# Substitutions in a minibinder against a YtkA-like domain

The starting design is an 81-residue minibinder that lays one of its β-strands alongside a strand of its target, a YtkA-like domain-containing protein from Paenibacillus. All structures and binding outcomes here are computed predictions, not laboratory measurements.

Target sequence: MLFVLVLISGCGKEAASQPFELDIPPEVNAKLETIPNEPVAGESAVVRVLLLDEIEPKDGMRIELRNNDRATRLYDAKEKMIDGSLAYEIEAIFETSGENLVTYHFNADNYHIMSSFTVEVK

Starting binder: SIRLLKVLPEEYINYFYPYMEGDPDDYEYLNPFAAYIEVERNGKKRYYRILIYTLRDKKTGEEEEKIFAKLLNAKEIKELQ

Predicted starting complex, target first:
């Protein structure tokens, strides 16, 4: 259930008149898995986002790999069911070792939801 | 509950352009508003960077409010403070 809340703030152009109702963003509980569990730079890996609660993604999910400040790649993920949970997978290569960000994107309700995981790549 | 933490300048919209819906030949993006918010639900706090804008179909004049919400991680939350 979405809570209907009105934000009142006086900053910026339309900020003071933020008059439209702002619904609480859908709560998303997700888990990242990789195969192998410790991905290696330059080698193919499966990147999997598991949605742990009931949620109704519209139009599927896209997954973004970010290597620090490099240009990112955005992939259309394949939907699966794993142990009763919705899962979204891509097969991709992390090009840089070290800390990488995996960001998922999907639509739910009137929100475009984005969230990131940190992946340590060898 | 939702608490507005900080209104962000319009240049922060540029971070969302790759993800915005609609062919720009057919749609307009109006009245953008970007901010950091705190959301508390069941005693748990989450922090988001949001962008709200109106998507207008140029042909029909129909308008729809769109909202992006990027959940902030611990590192981003520290930078907010």
């Amino acid at each position: 259930m979405l809570f209907v809340l009105v934000l009142i703030s006086g900053c910026g152009k339309e900020a003071a008149s933020q008059p439209f109702e702002l619904d609480i963003p859908p709560e998303v509980n997700a888990k990242l898995e990789t195969i192998p569990n410790e991905p290696v730079a330059g080698e193919s890996a499966v990147v999997r986002v598991l949605l742990l609660d009931e949620i109704e993604p519209k139009d599927g999910m896209r997954i973004e790999l970010r290597n620090n400040d490099r240009a990112t790649r955005l992939y259309d993920a394949k939907e699966k069911m794993i142990d009763g949970s919705l899962a979204y997978e891509i097969e991709a290569i992390f090009e840089t070792s070290g800390e990488n960000l995996v960001t998922y994107h999907f639509n739910a309700d009137n929100y475009h939801i984005m969230s990131s995981f940190t992946v340590e790549v060898k | 509950s939702i608490r507005l933490l900080k209104v962000l300048p319009e240049e922060y919209i540029n971070y969302f352009y790759p993800y915005m819906e609609g062919d720009p030949d057919d749609y307009e993006y109006l009245n953008p508003f970007a901010a950091y918010i705190e959301v508390e639900r069941n005693g748990k706090k989450r922090y988001y960077r949001i962008l709200i804008y109106t998507l207008r179909d140029k042909k029909t004049g129909e308008e729809e409010e769109k909202i992006f919400a990027k959940l902030l991680n611990a590192k981003e939350i520290k930078e907010l403070q």

On binder strand 5, Ile67, Ala69 and Leu71 form backbone hydrogen bonds with the target strand carrying His112 and Met114. Binder Phe16 and Tyr19, from the first helix, cover that methionine. Nonpolar side chains on binder strands 1, 3 and 4 cradle the target loop from Phe20 to Pro25, while binder Arg41 and Arg46 make polar contacts along that loop as far as Asn29.

Each trial is compared with the reference, the best design so far.

## Trial 1: V39L/I52V

V39L/I52V is predicted to be harmful. On binder strand 3, the longer Leu39 meets target Ile24 instead of Pro25, and nearby binder Arg41 loses its salt bridge to target Glu27. Binder Val52 still reaches target Phe20, so position 39 is the likelier cause, though neither substitution is isolated. The starting design remains the reference.

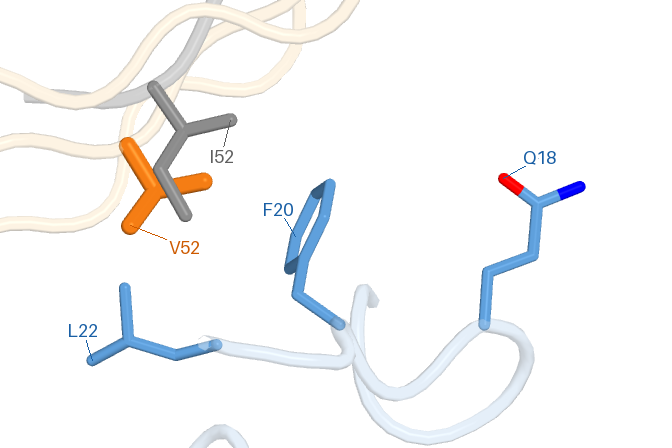
I52V, with the old side chain in gray, the new one in orange, and target Gln18, Phe20 and Leu22 in blue. These views use one predicted model apiece and draw its polar contacts as dashes; the text counts only contacts that most of the models share.

## Trial 2: V7E/I52V/I67V/F68I

V7E/I52V/I67V/F68I is predicted to stabilize the complex, and all four substitutions are carried forward. Binder Val67 stays against target Tyr111 and extends the backbone pairing to target Asn110, while binder Ile68 takes over the contact with target His112. Both side chains are β-branched, a shape that suits a strand.

Binder Val52 now leaves target Phe20 and only grazes Leu22, and binder position 7 stays off the interface. Binder Phe16 and Tyr19 lose contacts with target Met114 and Glu64, respectively. The longer pairing may outweigh these losses.

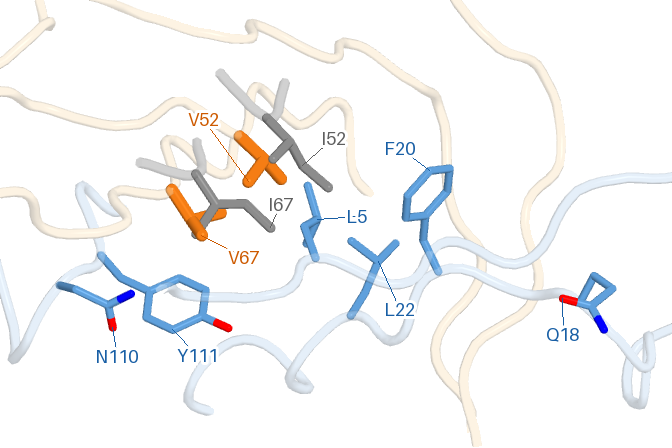
I67V and I52V, with target residues including Phe20, Leu22, Asn110 and Tyr111.

## Trial 3: R46E

R46E is predicted to be harmless but brings no gain, so the reference stands. Binder Arg46, on strand 4, lies against target Glu27 and hydrogen-bonds to Asn29 and the Val28 backbone. Glutamate gives all this up, and the salt bridge from binder Arg41 also disappears. These polar contacts may add little because water can replace them.

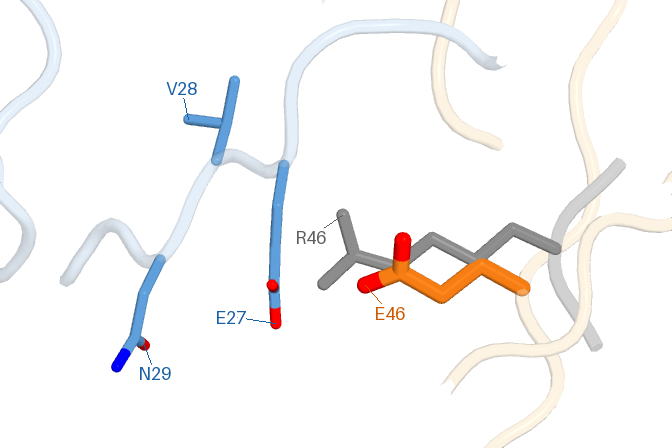
R46E beside target Glu27, Val28 and Asn29.

## Trial 4: S1M/F33V/I68S/K70W

The predicted effect of S1M/F33V/I68S/K70W is neutral, and the set is not kept. Binder Ser68 only brushes target His112 and Met114, whereas binder Trp70 adds target Thr103 and binder Val33 reaches target Phe20. Binder position 1 remains marginal. The binder also shifts, with its Tyr17 replacing Tyr19 against target His105 and Met114. New nonpolar contacts may offset what the small serine surrenders.

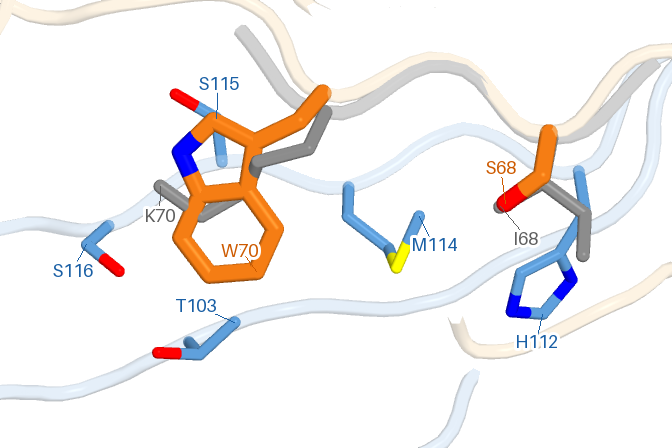
K70W and I68S, with target Thr103, His112, Met114, Ser115 and Ser116.

## Trial 5: F33Y/R41L/R46K/Y48K

F33Y/R41L/R46K/Y48K is predicted to destabilize the complex and is discarded. Leucine at binder position 41 can supply neither arginine's hydrogen bond to the target Pro25 backbone nor its salt bridge to Glu27. Binder Lys46 takes up that bridge but releases target Val28 and Asn29. Binder Lys48 gains a bond to the target Pro26 backbone, and binder Tyr33 touches target Phe20. Since trial 3 tolerates the other polar losses, the bond to Pro25 is a plausible cost.

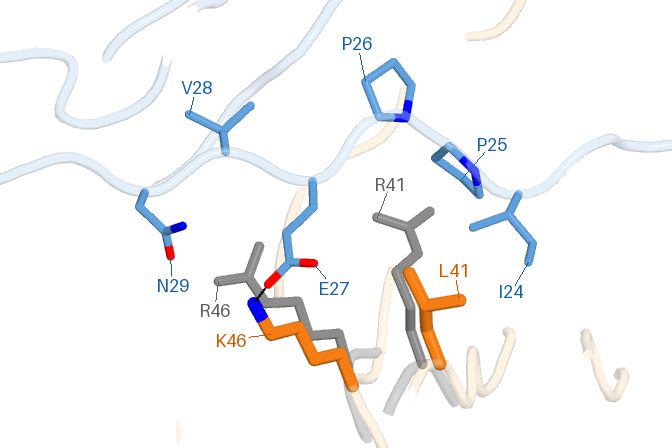
R46K and R41L along the target loop from Ile24 to Asn29.

## Trial 6: G22E/I50V/V67I/I68F

With G22E/I50V/V67I/I68F, predicted stability is about unchanged, and the reference stays. The shorter binder Val50 loses target Leu22, but the longer binder Ile67 reaches it, suggesting compensation. Binder Phe68 still rests on target His112, and binder Glu22, in a loop, has no lasting partner. Elsewhere, binder Tyr19 regains its bond to target Glu64 and binder Glu21 pairs with target Arg62, without net benefit.

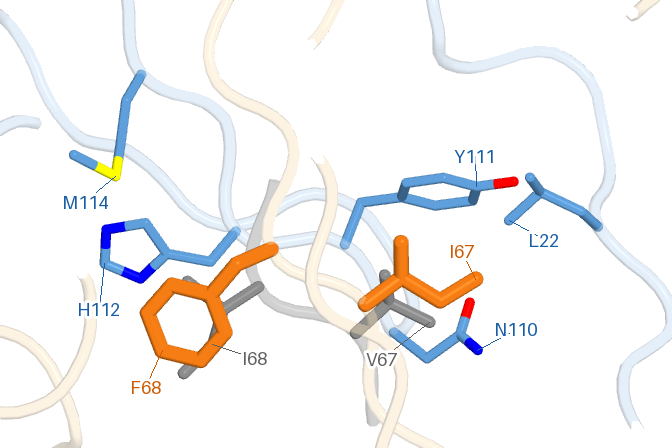
V67I and I68F, with target Leu22, Asn110, Tyr111, His112 and Met114.

## Trial 7: F33I/E65K

F33I/E65K is predicted to be helpful and joins the reference. On binder strand 5, Lys65 keeps the backbone bond to target Asn110 and trades a contact with target Phe3 for a hydrogen bond to the target Glu21 backbone. Lysine can donate to a carbonyl, as glutamate cannot, and its charge should suit this acidic loop. Binder Tyr19 also recovers target Glu64. Binder position 33 has no persistent contact before or after, but may share the credit.

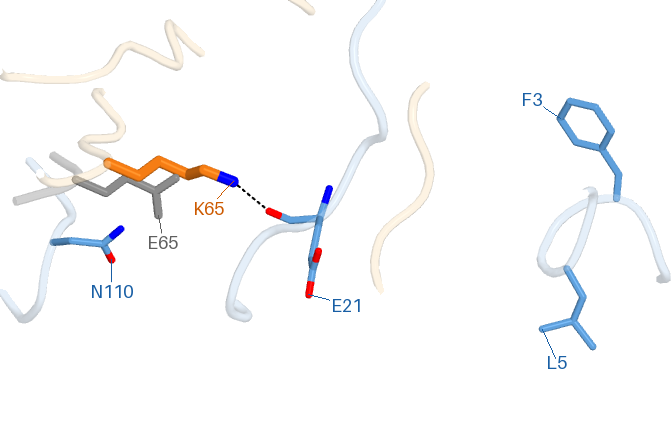
E65K among target Phe3, Leu5, Glu21 and Asn110.

## Trial 8: I2D/V39Y/R46M/Y48F

I2D/V39Y/R46M/Y48F is predicted to be harmful and is dropped. Binder Asp2 bonds to the target backbone at Phe20 and Leu22, but loses target Ile24 and puts a charge beside nonpolar side chains. Binder Tyr39 moves to target Ile24, and both it and binder Phe48 leave target Pro25. Binder Met46 cannot retain arginine's hydrogen bonds. The binder repositions, and its Arg41 and Lys65 lose their bonds to target Pro25 and Glu21, suggesting a poorer fit around the whole loop.

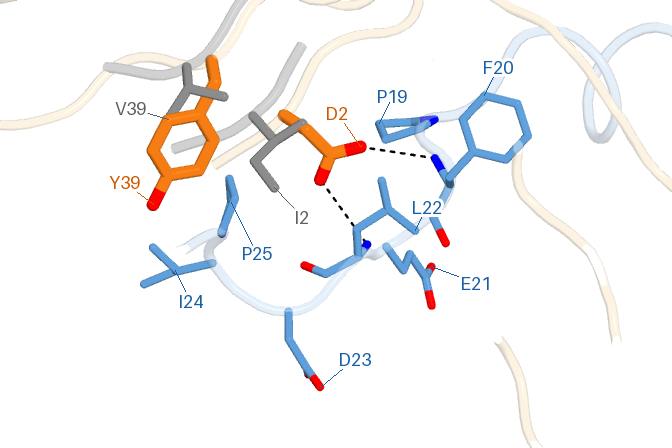
I2D and V39Y beside the target segment from Pro19 to Pro25.

## Trial 9: Y36E

Y36E alone is predicted to stabilize the complex, giving a new reference. Neither side chain at this site on binder strand 3 holds a target contact, so direct contacts do not explain the gain. The effect may be indirect: binder Ile2 now touches target Asp23, binder Val52 returns to target Phe20, and binder Tyr19 adds a backbone hydrogen bond to target His112.

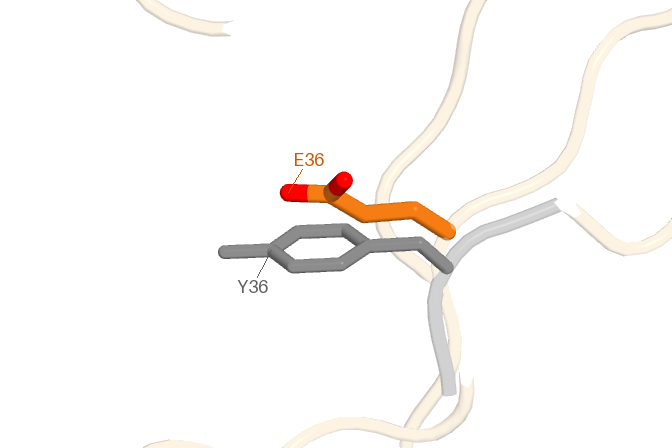
Y36E, with no target residue near enough to be drawn.

## Trial 10: V52G/I68N

V52G/I68N is predicted to destabilize the complex severely, and the reference holds. Glycine at binder position 52 removes the side chain that meets target Phe20 and tends to weaken strands. Binder Asn68 keeps target His112 but loses Met114, placing a polar group where isoleucine offered a nonpolar surface. Lost packing and less stable strands could both contribute.

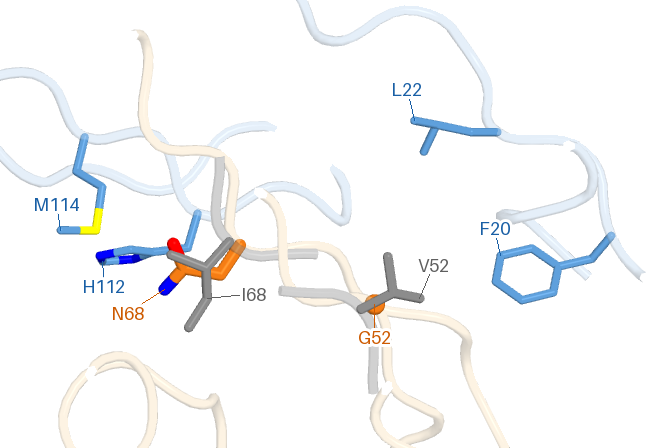
I68N and V52G, with target Phe20, Leu22, His112 and Met114.

## Trial 11: K65E/I68F

Restoring two starting residues through K65E/I68F is predicted to be harmful, so neither is kept. Binder Glu65 loses the bond to the target Glu21 backbone and brings negative charge toward the acidic loop. Binder Phe68, despite its size, touches target His112 without Met114. The contacts gained in trial 9 also vanish, and either substitution could be responsible.

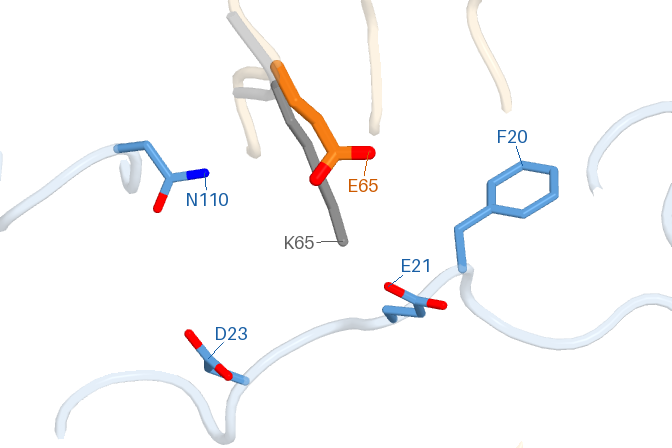
K65E near target Phe20, Glu21, Asp23 and Asn110.

## Trial 12: V52I/K65E/V67I/I68F

V52I/K65E/V67I/I68F is predicted to destabilize the complex and is set aside. Binder Ile52 keeps target Phe20 and binder Ile67 adds target Leu22. However, binder Glu65 disengages, Ile67 loses its backbone pairing with target Asn110, and binder Phe68 again misses target Met114. The extra bulk apparently cannot make up for fraying at the end of the paired strand.

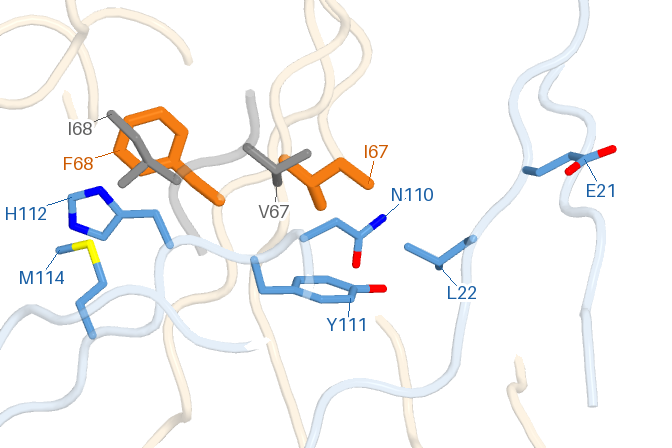
V67I and I68F, with target residues including Leu22, Asn110, His112 and Met114.

## Trial 13: E10D/E62D/V67I/I68D

E10D/E62D/V67I/I68D is predicted to be very harmful and is not retained. Binder positions 10 and 62 lie off the interface, and binder Ile67 preserves valine's contacts. Suspicion falls on binder Asp68, which is charged, forms strands poorly and loses target Met114. Binder Tyr15 also leaves that methionine, and binder Leu71 loses a backbone bond to target Ser115.

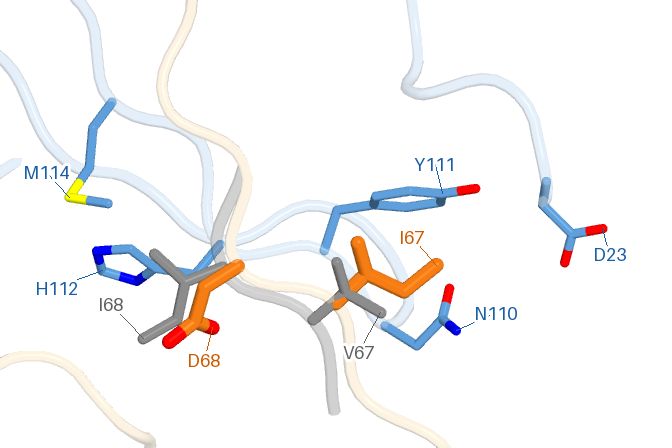
V67I and I68D, with target Asp23, Asn110, Tyr111, His112 and Met114.

## Trial 14: E10D/L80I

E10D/L80I is predicted to be harmless, without displacing the reference. Both are conservative substitutions in binder helices, at sites that do not engage the target. Binder Ile2 loses its touch on target Asp23, which therefore seems dispensable. The result also argues against E10D as the main problem in trial 13.

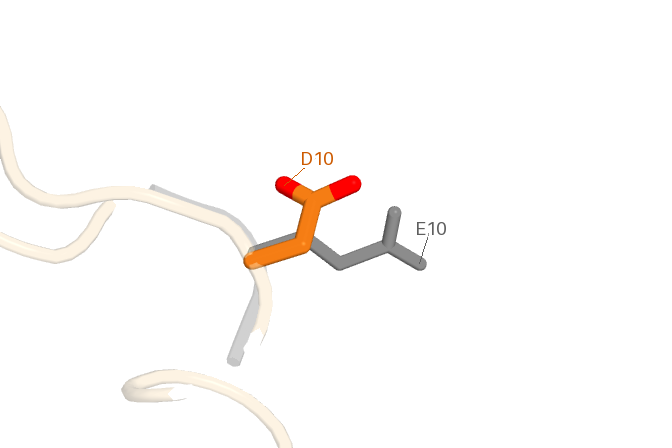
E10D, with no target residue close enough to show.

## Trial 15: E7V/G22Y/K65E/L80I

For E7V/G22Y/K65E/L80I, the prediction is neutral, and the reference is unchanged. Binder positions 7, 22 and 80 remain without lasting target partners. Binder Glu65 again loses the target Glu21 backbone but holds Asn110. A new salt bridge from the binder's own Glu21 to target Arg62 may compensate. Alternatively, the lysine matters less than trial 11 suggests, and I68F explains more of that loss.

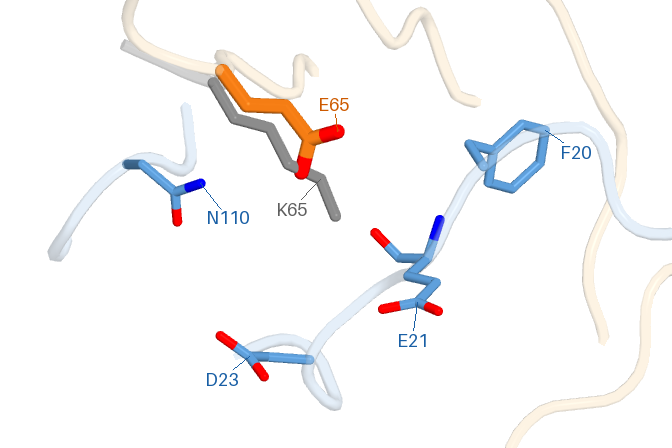
K65E, shown with target Phe20, Glu21, Asp23 and Asn110.

## Trial 16: I2L/R41F/A69Y/K70W

I2L/R41F/A69Y/K70W is predicted to be harmful and is left out. Binder Tyr69 maintains the strand pairing and reaches target Asp23 and Pro25, binder Trp70 stays on target Met114, and binder Leu2 keeps target Leu22 and Ile24. Binder Phe41, however, loses all of arginine's contacts. Binder Arg46 takes over the bond to target Pro25, so that bond alone cannot explain the result. The bulky rings may disturb the binder helix, whose Tyr15 and Tyr19 lose contacts with the target strand.

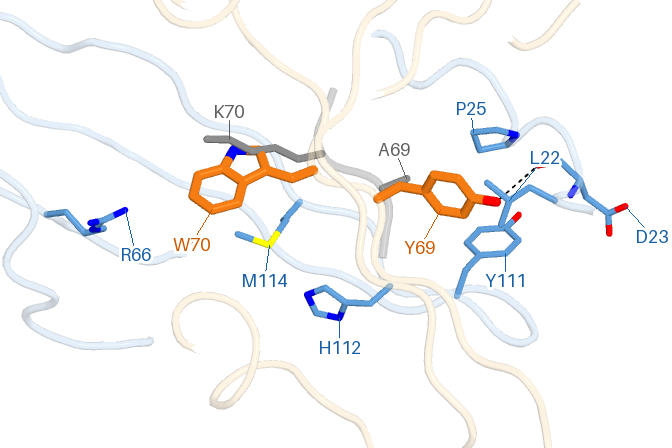
A69Y and K70W, with target residues including Asp23, Pro25, Tyr111 and Met114.

## The final design: V7E/F33I/Y36E/I52V/E65K/I67V/F68I

The best design is the reference from trial 9, which includes the substitutions of trials 2 and 7. It is predicted to form a far more favorable complex than the start, with a confidently modelled interface.

Final binder: SIRLLKELPEEYINYFYPYMEGDPDDYEYLNPIAAEIEVERNGKKRYYRILVYTLRDKKTGEEEKKVIAKLLNAKEIKELQ

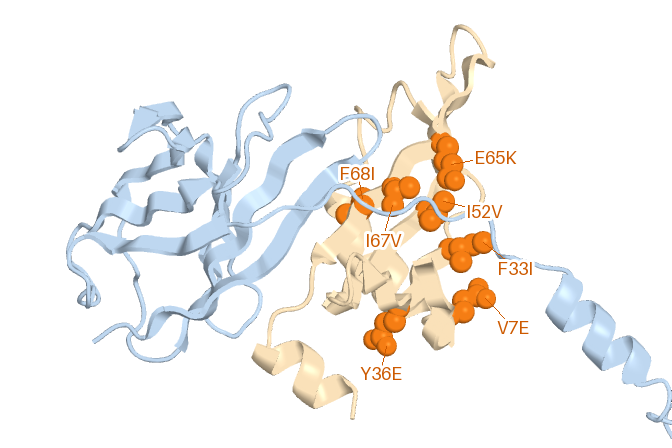
The final complex, with the target in pale blue, the binder in pale orange and side chains that differ from the start as orange spheres.

## What this target wants from a binder

The predictions favor a binder strand whose backbone bonds to the target from Asn110 to Ser115, through binder positions 65, 67, 69 and 71. The β-branched binder residues Val67 and Ile68 suit it, with Ile68 covering target His112 and Met114. Lysine is a reasonable choice at binder position 65, though not essential. Binder Tyr15, Phe16 and Tyr19 add aromatic cover over target Met114, but are never varied.

Along the target loop from Phe20 to Pro25, the favored designs present nonpolar surfaces at binder positions 2, 33, 37, 39, 48, 50 and 52. They keep binder Arg41 facing target Pro25 and Glu27, whereas binder Arg46 is replaceable. Glutamate at binder position 36 is predicted to help without direct contact.

The predictions disfavor sets that enlarge binder Val39, replace Arg41 with a nonpolar residue or put a charge at position 2. The largest losses accompany aspartate at binder position 68, or asparagine there together with glycine at 52, although serine at 68 is tolerated in one shifted arrangement. Because these warnings all come from combined substitutions, each is an inference about the individual position.